Side-chain changes in a nanobody against a DUF86 domain-containing protein

Target, a DUF86 domain-containing protein from Oceanospirillales: MTSTTILEATEKLDQFIHVLDDLYWESSQMEHKDILHNLARNLTDELIELHKVSIQDGHFKYEPISEQLRTISPQLAWLGDNLSMVARRTRTFSDAQPMVREIQMLIN

Starting nanobody (numbered sequentially, not by an antibody scheme): QVQLVETGGGLVQPGGSLRLSCTASGFDIRLYFMTWYRQAPGKQRELVAVIGRRGNGANYTDSVRGRFTISRDNTKNMVYLQMNSLKPEDTAVYYCNVDGSDSWGQGTQVTVSS

The predicted pose of the binder on its target:
């Protein structure tokens, strides 16, 4: 398994949160919006914790910090399984599809 | 300490314009959706507008769509509400908020009257 550094994880989380926001604005169903908002909020909390890490330590292996991060795995899996229904723009779908898997691996 | 300060309210004639500002301190607004709410006397506080973390999307309650524009300047930790074509029914105290938060400022009074 290739290990991800804290700096790399920070970049991946930031990028994915941006994609989750795009999905949020595109989705038309409130249930989907709630899932997307919850995912983005929990990943934002993790990003906040990562921003507290010293820049000198950014090359160390990333490990999830927030306990709540374990709670989002089912919603993230749901998003992966239902992305074609949630994403209304081809670009957003294409951006999101590989990132869902990547984030699942990152927080596991 | 989280603090939100709304400014820019005032008395304006129907059809006029106002620009509200919200200054946030104690947290970084770039990490959150930001909202404007309003509360008319004797009524429940109602959502007016919401804006995404990087300004990449916004939504509005139907009564203000096309007349109001929410925006943000994440480098200044500020949120704005441009209100055009104001009507008497827009009269209210306006509040900004972190999405879903219980932290409220004093608000800024907007009064639309001839």
């Amino acid at each position: 398994m290739t290990s991800t550094t804290i700096l790399e994880a920070t970049e991946k989380l930031d990028q994915f949160i941006h994609v989750l926001d795009d999905l949020y604005w595109e989705s038309s169903q409130m249930e989907h919006k709630d899932i997307l908002h919850n995912l983005a909020r929990n990943l934002t909390d993790e990003l906040i914790e990562l921003h507290k890490v010293s820049i000198q330590d950014g090359h160390f292996k990333y490990e999830p910090i927030s306990e709540q991060l374990r709670t989002i795995s089912p919603q993230l899996a749901w998003l992966g399984d239902n992305l074609s229904m949630v994403a209304r723009r081809t670009r957003t779908f294409s951006d999101a599809q590989p990132m869902v898997r990547e984030i699942q691996m990152l927080i596991n | 300490q989280v603090q939100l300060v709304e400014t820019g309210g005032g008395l304006v004639q129907p059809g006029g314009s106002l620009r509200l500002s919200c200054t946030a301190s104690g947290f970084d607004i770039r990490l959150y959706f930001m909202t404007w709410y309003r509360q008319a006397p004797g009524k429940q506080r109602e959502l007016v507008a919401v804006i995404g973390r990087r300004g990449n999307g916004a939504n509005y309650t139907d009564s203000v769509r096309g007349r109001f524009t929410i925006s943000r300047d994440n480098t200044k930790n500020m949120v704005y509400l441009q209100m055009n074509s104001l009507k008497p029914e827009d009269t209210a105290v306006y509040y900004c908020n972190v999405d879903g938060s219980d932290s409220w400022g004093q608000g800024t009074q907007v009064t639309v009257s001839s």

All structures and outcomes here were computed predictions, and none was measured in an experiment.

1. The starting nanobody was the first template, the running best against which a variant was judged. It received L to F at position 31 in CDR1, which lay against target I48, and R to V at position 53 in CDR2, which rested on target I17 and formed a salt bridge with D21. The modelled interface deteriorated sharply, and both changes were dropped. The variant could not be placed reliably, perhaps because a short, neutral valine cannot pair with D21.

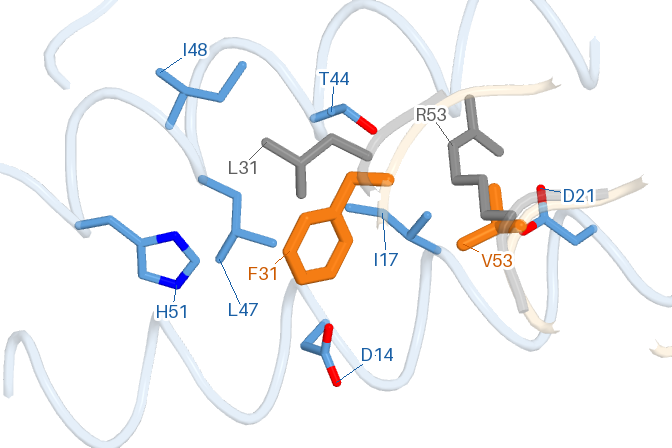
The changes at positions 31 and 53, overlaid on the template's pose near target I17, D21 and I48, with old side chains gray, new ones orange and target residues blue. Dashes in these pictures mark polar contacts in a single prediction; the text counts only contacts that most of the models share.

2. Two CDR2 changes followed: R to H at position 54, which leaned on target H18, and G to I at position 57, which grazed target W25. The pair was predicted to destabilize the complex greatly and was discarded. No dependable pose emerged; a shorter side chain at 54 or lost backbone freedom at 57 could have been responsible.

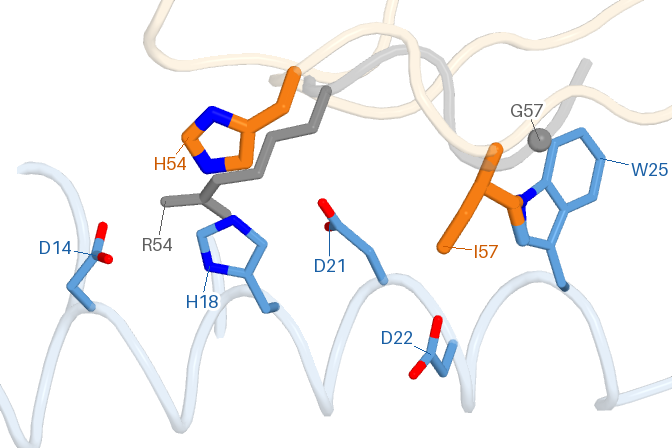
H54 and I57 of the variant, with target H18, D22 and W25.

3. This variant changed I to V at position 51 and A to S at position 58, both CDR2 sites that only brushed target W25. The modelled interface improved, and the variant became the template. The new residues touched W25 just as lightly, so the contacts did not explain the gain.

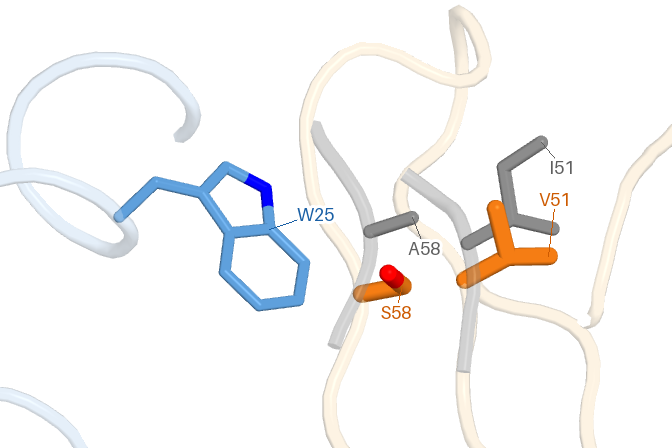
V51 and S58 of the variant, with target W25.

4. Next came L to Y at position 31, which lay against target I48, and G to D at position 52 in CDR2, which skimmed target W25. Together they were predicted to stabilize the complex greatly, and both were carried forward. Y31 spread across target T44, L47, I48 and H51 and hydrogen-bonded to H51, while D52 lay against W25 and hydrogen-bonded to it, despite the like charge of target D21 nearby. Elsewhere, binder R30 gained a hydrogen bond to target H51, F33 reached target D21, and R54 formed a salt bridge with target D14. Tyrosine's broad ring and polar tip probably suited this largely nonpolar helical patch, although neither change could be credited alone.

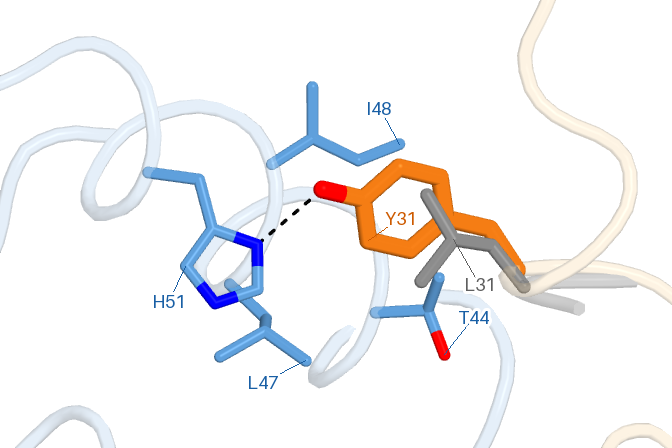
The L to Y change at position 31, with target T44, L47, I48 and H51.

5. The changes were V to D at position 50, R to L at position 54 and N to P at position 59, all in CDR2. V50 had grazed target W25, N59 had rested on it, and R54 had bonded to target D14 and H18. A large deterioration of the modelled interface left the template in place. The pose became uncertain, plausibly because leucine lacked arginine's polar bonds or proline constrained the backbone.

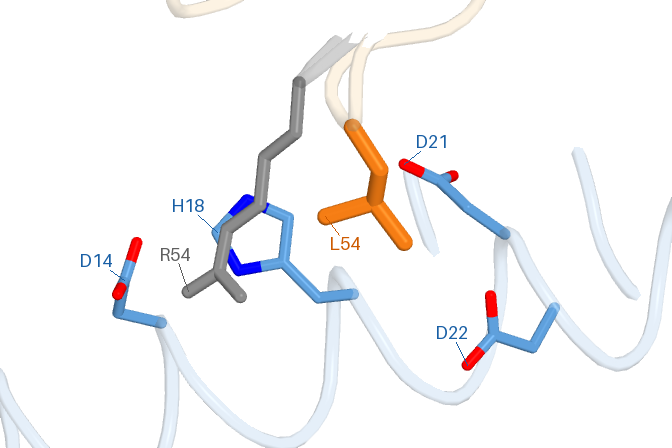
The R to L change at position 54, overlaid on the template's pose near target D14 and H18.

6. CDR1 received Y to L at position 32, which brushed target I48, and F to M at position 33, which covered target D21, Y24 and W25. With them came R to L at position 53, the partner of target I17 and D21. The set was predicted to destabilize the complex severely and was not kept. No reliable arrangement was found; losing either the aromatic ring at 33 or the charge at 53 may have mattered.

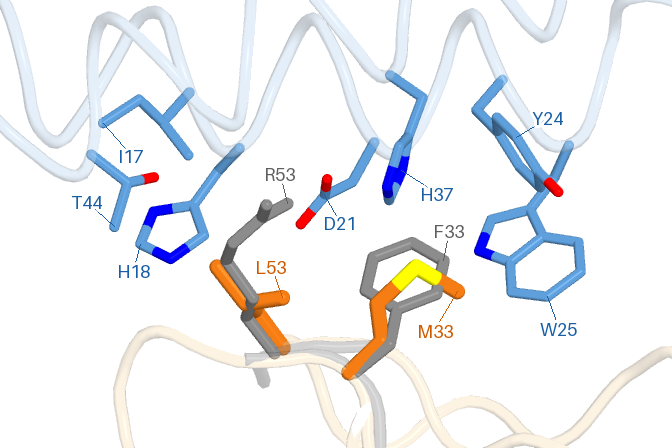
M33 and L53 of the variant, overlaid on the template's pose near target I17, D21, Y24 and W25.

7. R to F at position 53, which engaged target I17 and D21, was combined with G to R at position 57 and S to T at position 58, both on the fringe of target W25. The modelled interface deteriorated greatly, so the template stood. The variant had no trustworthy pose, and the missing salt bridge to D21 was again a candidate cause.

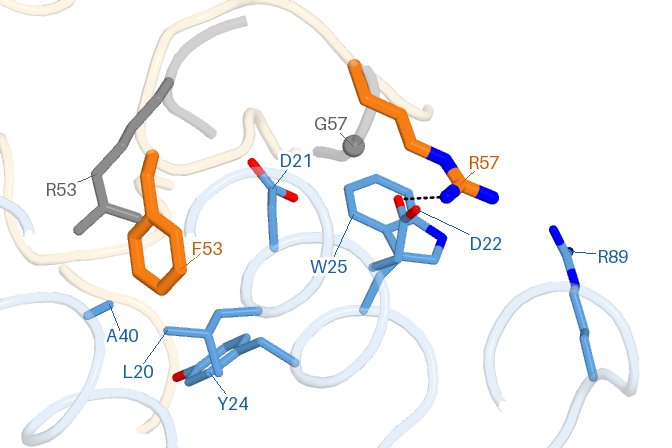
F53 and R57 of the variant, with target D21, W25 and R89.

8. This variant carried R to Y at position 30 in CDR1, V to E at position 50, and D to E at position 99 in CDR3. R30 had hydrogen-bonded to target H51, V50 had grazed target W25, and D99 had hydrogen-bonded to target H37. The combination was predicted to stabilize the complex and became the template. Y30 lay against target D14 and hydrogen-bonded to it, and E50 settled onto W25. E99 only brushed H37, and binder R54 lost its salt bridge with D14. The closer fit at 30 and 50 presumably outweighed the lost bonds.

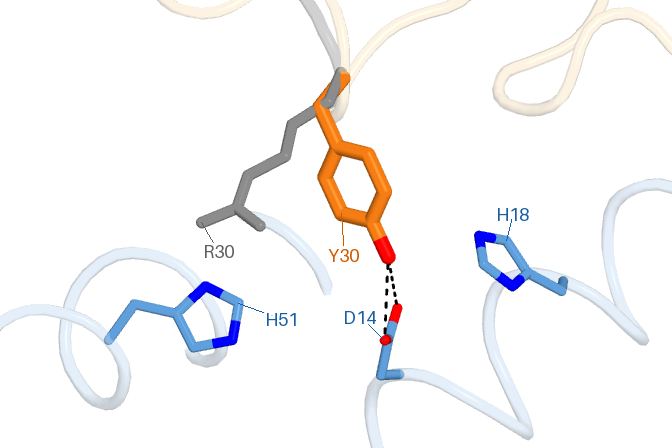
The R to Y change at position 30, with target D14, H18 and H51.

9. The changes were F to W at position 33, D to R at position 52 and E to D at position 99. F33 had covered target D21, Y24 and W25, D52 had touched D21 and hydrogen-bonded to W25, and E99 had skimmed target H37. The modelled interface deteriorated markedly, and the variant was set aside. R52 formed a salt bridge with target D22, D99 regained its bond to H37, and R54 paired with target D14 again. However, W33 and R52 no longer lay against D21, and the hydrogen bond to W25 was gone, suggesting that close fit here mattered more than extra charge pairs.

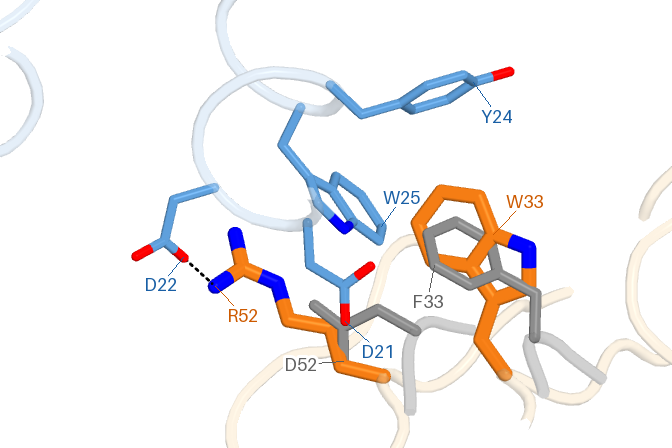
W33 and R52 of the variant, with target D21, D22, Y24 and W25.

10. R to D at position 54, which leaned on target H18, was paired with G to A at position 57, at the edge of target W25. Strong destabilization of the complex was predicted, and neither change was retained. The pose was unresolved; aspartate may have been repelled by target D14, D21 and D22, though the alanine could also have contributed.

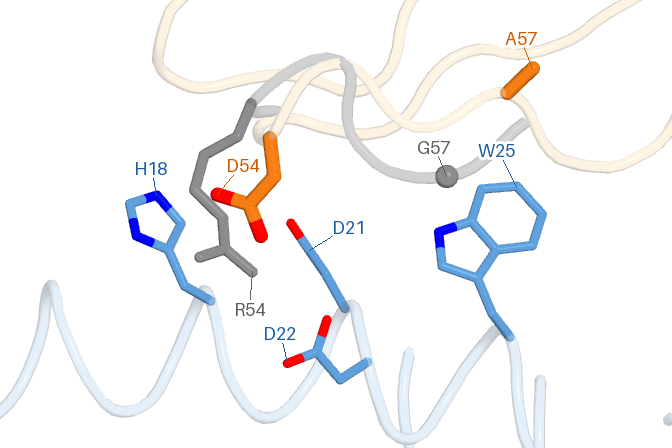
D54 and A57 of the variant, overlaid on the template's pose near target H18, D21, D22 and W25.

11. This variant changed D to G at position 52, which touched target D21 and hydrogen-bonded to W25; R to Y at position 54, which rested on target H18; and G to R at position 57, which grazed W25. The modelled interface deteriorated steeply, and the template remained. Y54 hydrogen-bonded to H18 and R57 lay on W25, but G52 hardly reached W25 and binder N59 lost its hold on that ring. R57 also approached the like-charged target R89. The altered fit around W25 and this repulsion were plausible causes.

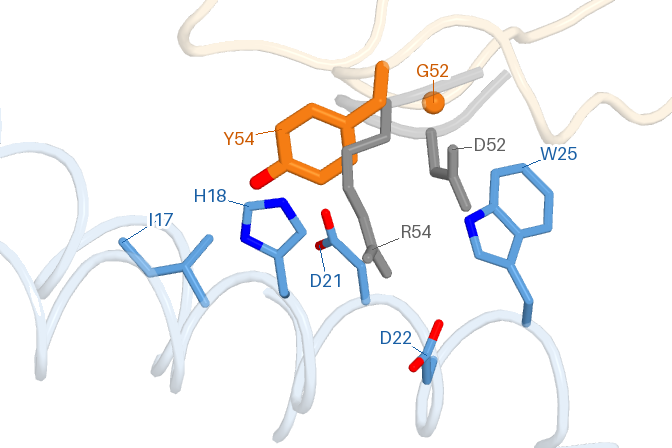
G52 and Y54 of the variant, with target H18, D21 and W25.

12. R to Y at both positions 53 and 54, which contacted target I17, D21 and H18, accompanied S to R at position 58, which brushed target W25. The changes were predicted to destabilize the complex heavily and were rejected. No credible pose was obtained, possibly because neutral rings could not replace two positive charges beside an acidic helix.

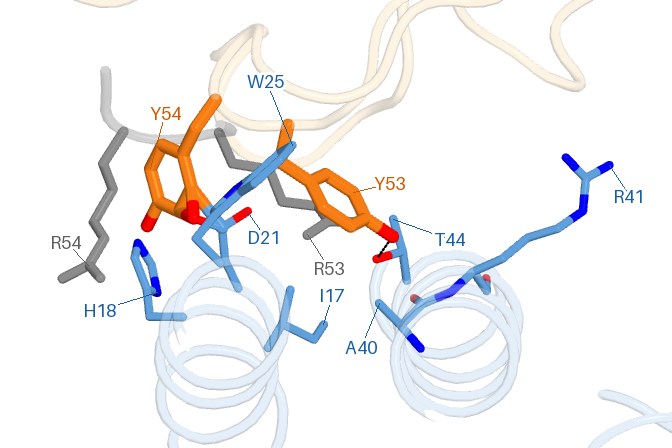
Y53 and Y54 of the variant, with target I17, H18 and D21.

13. The next changes were D to E at position 52, R to K at position 53 and N to D at position 59. D52 and N59 had lain against target W25, and R53 had bridged to target D21. Again the modelled interface deteriorated greatly, and the template was kept. The pose was uncertain even with the charges at 52 and 53 preserved, so side-chain shape may have counted, as may the added acid at 59.

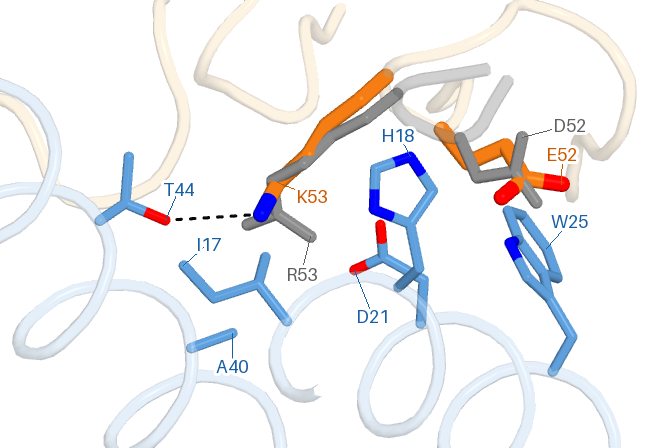
E52 and K53 of the variant, with target I17, D21 and W25.

14. R to K at position 53, which engaged target I17 and D21, was joined by R to L at position 54, which leaned on target H18. The prediction was a much less stable complex, and both were discarded. The variant could not be positioned with confidence. Because only the two arginines had changed, at least one appeared to be important.

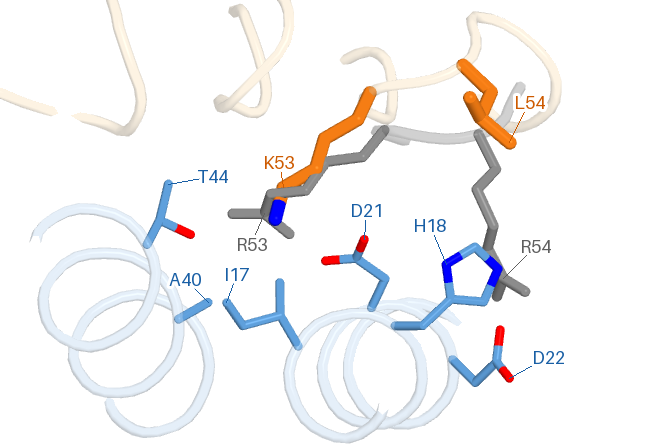
K53 and L54 of the variant, with target I17, H18 and D21.

15. E to V at position 50, which rested on target W25, was combined with R to Y at position 53, the partner of target I17 and D21. The modelled interface deteriorated severely, leaving the template unchanged. No reliable pose remained. Earlier templates had tolerated V50, which made the loss of R53 the likelier cause.

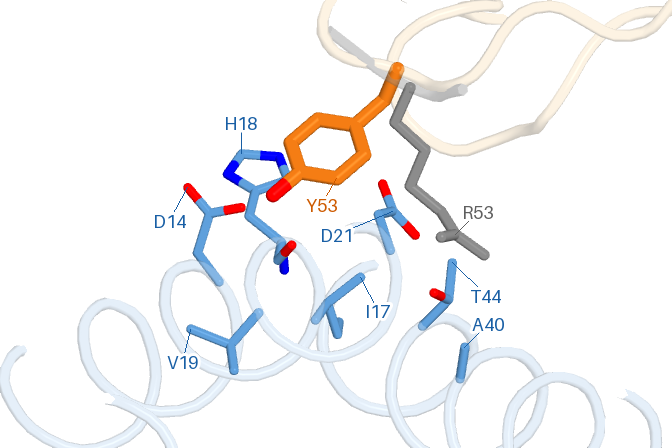
The R to Y change at position 53, overlaid on the template's pose near target I17 and D21.

16. This variant made Y to L at position 30, which hydrogen-bonded to target D14, and R to K at position 54, which lay against target H18. They were predicted to destabilize the complex greatly and were not adopted. K54 still rested on H18, whereas L30 made no lasting contact with the target. Losing the hold on D14 was the visible cost, but an effect of lysine could not be excluded.

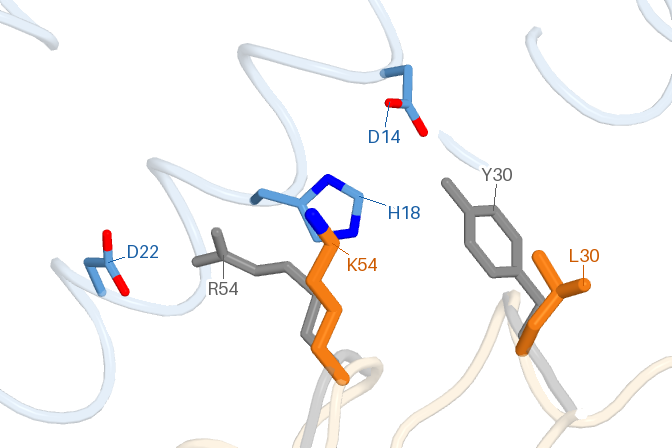
L30 and K54 of the variant, with target D14 and H18.

17. Y to G at position 31 came with D to N at position 52 and R to G at position 54. Y31 had covered target T44, L47, I48 and H51, D52 had bonded to target W25, and R54 had leaned on target H18. The modelled interface deteriorated drastically, and the template stayed. The pose was indeterminate, probably because the glycines removed much of the contact surface.

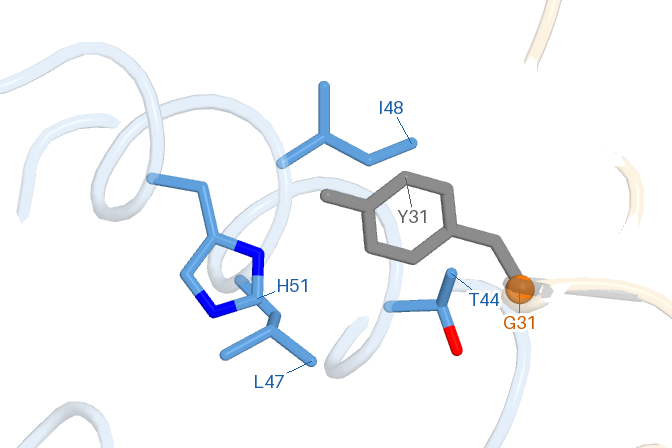
The Y to G change at position 31, overlaid on the template's pose near target T44, L47, I48 and H51.

The best design overall was variant 8, which also carried the changes of variants 3 and 4. Its modelled interface was confidently placed and much improved over the start.

Final nanobody: QVQLVETGGGLVQPGGSLRLSCTASGFDIYYYFMTWYRQAPGKQRELVAEVDRRGNGSNYTDSVRGRFTISRDNTKNMVYLQMNSLKPEDTAVYYCNVEGSDSWGQGTQVTVSS

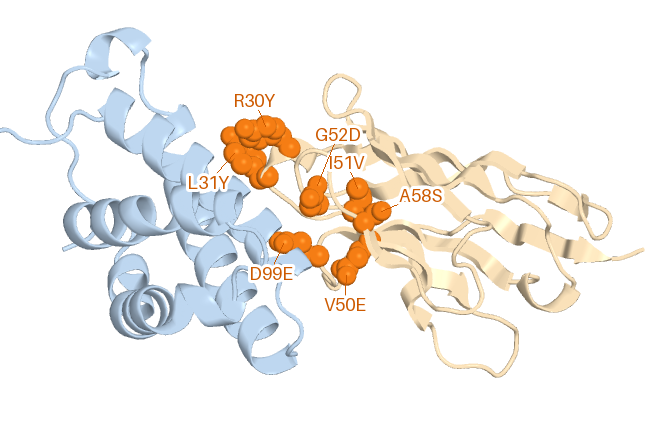
The whole final complex, with the target pale blue, the nanobody pale orange and side chains that differ from the start as orange spheres.

Against this helical surface, the predictions favored tyrosine at binder position 31, covering target T44, L47, I48 and H51, and at position 30, bonding to target D14. Around target W25 they favored a close-fitting group: F33, which also met Y24 and D21, the short hydrogen-bonding D52, and E50 and N59. They favored arginine at 53, lying on target I17 and pairing with D21, and at 54, against target H18. Every variant that replaced either arginine fared far worse in the models, even with lysine, as did every variant that replaced binder G57. Those substitutions, and larger side chains at 33 and 52, were the ones to avoid, although none was tested alone.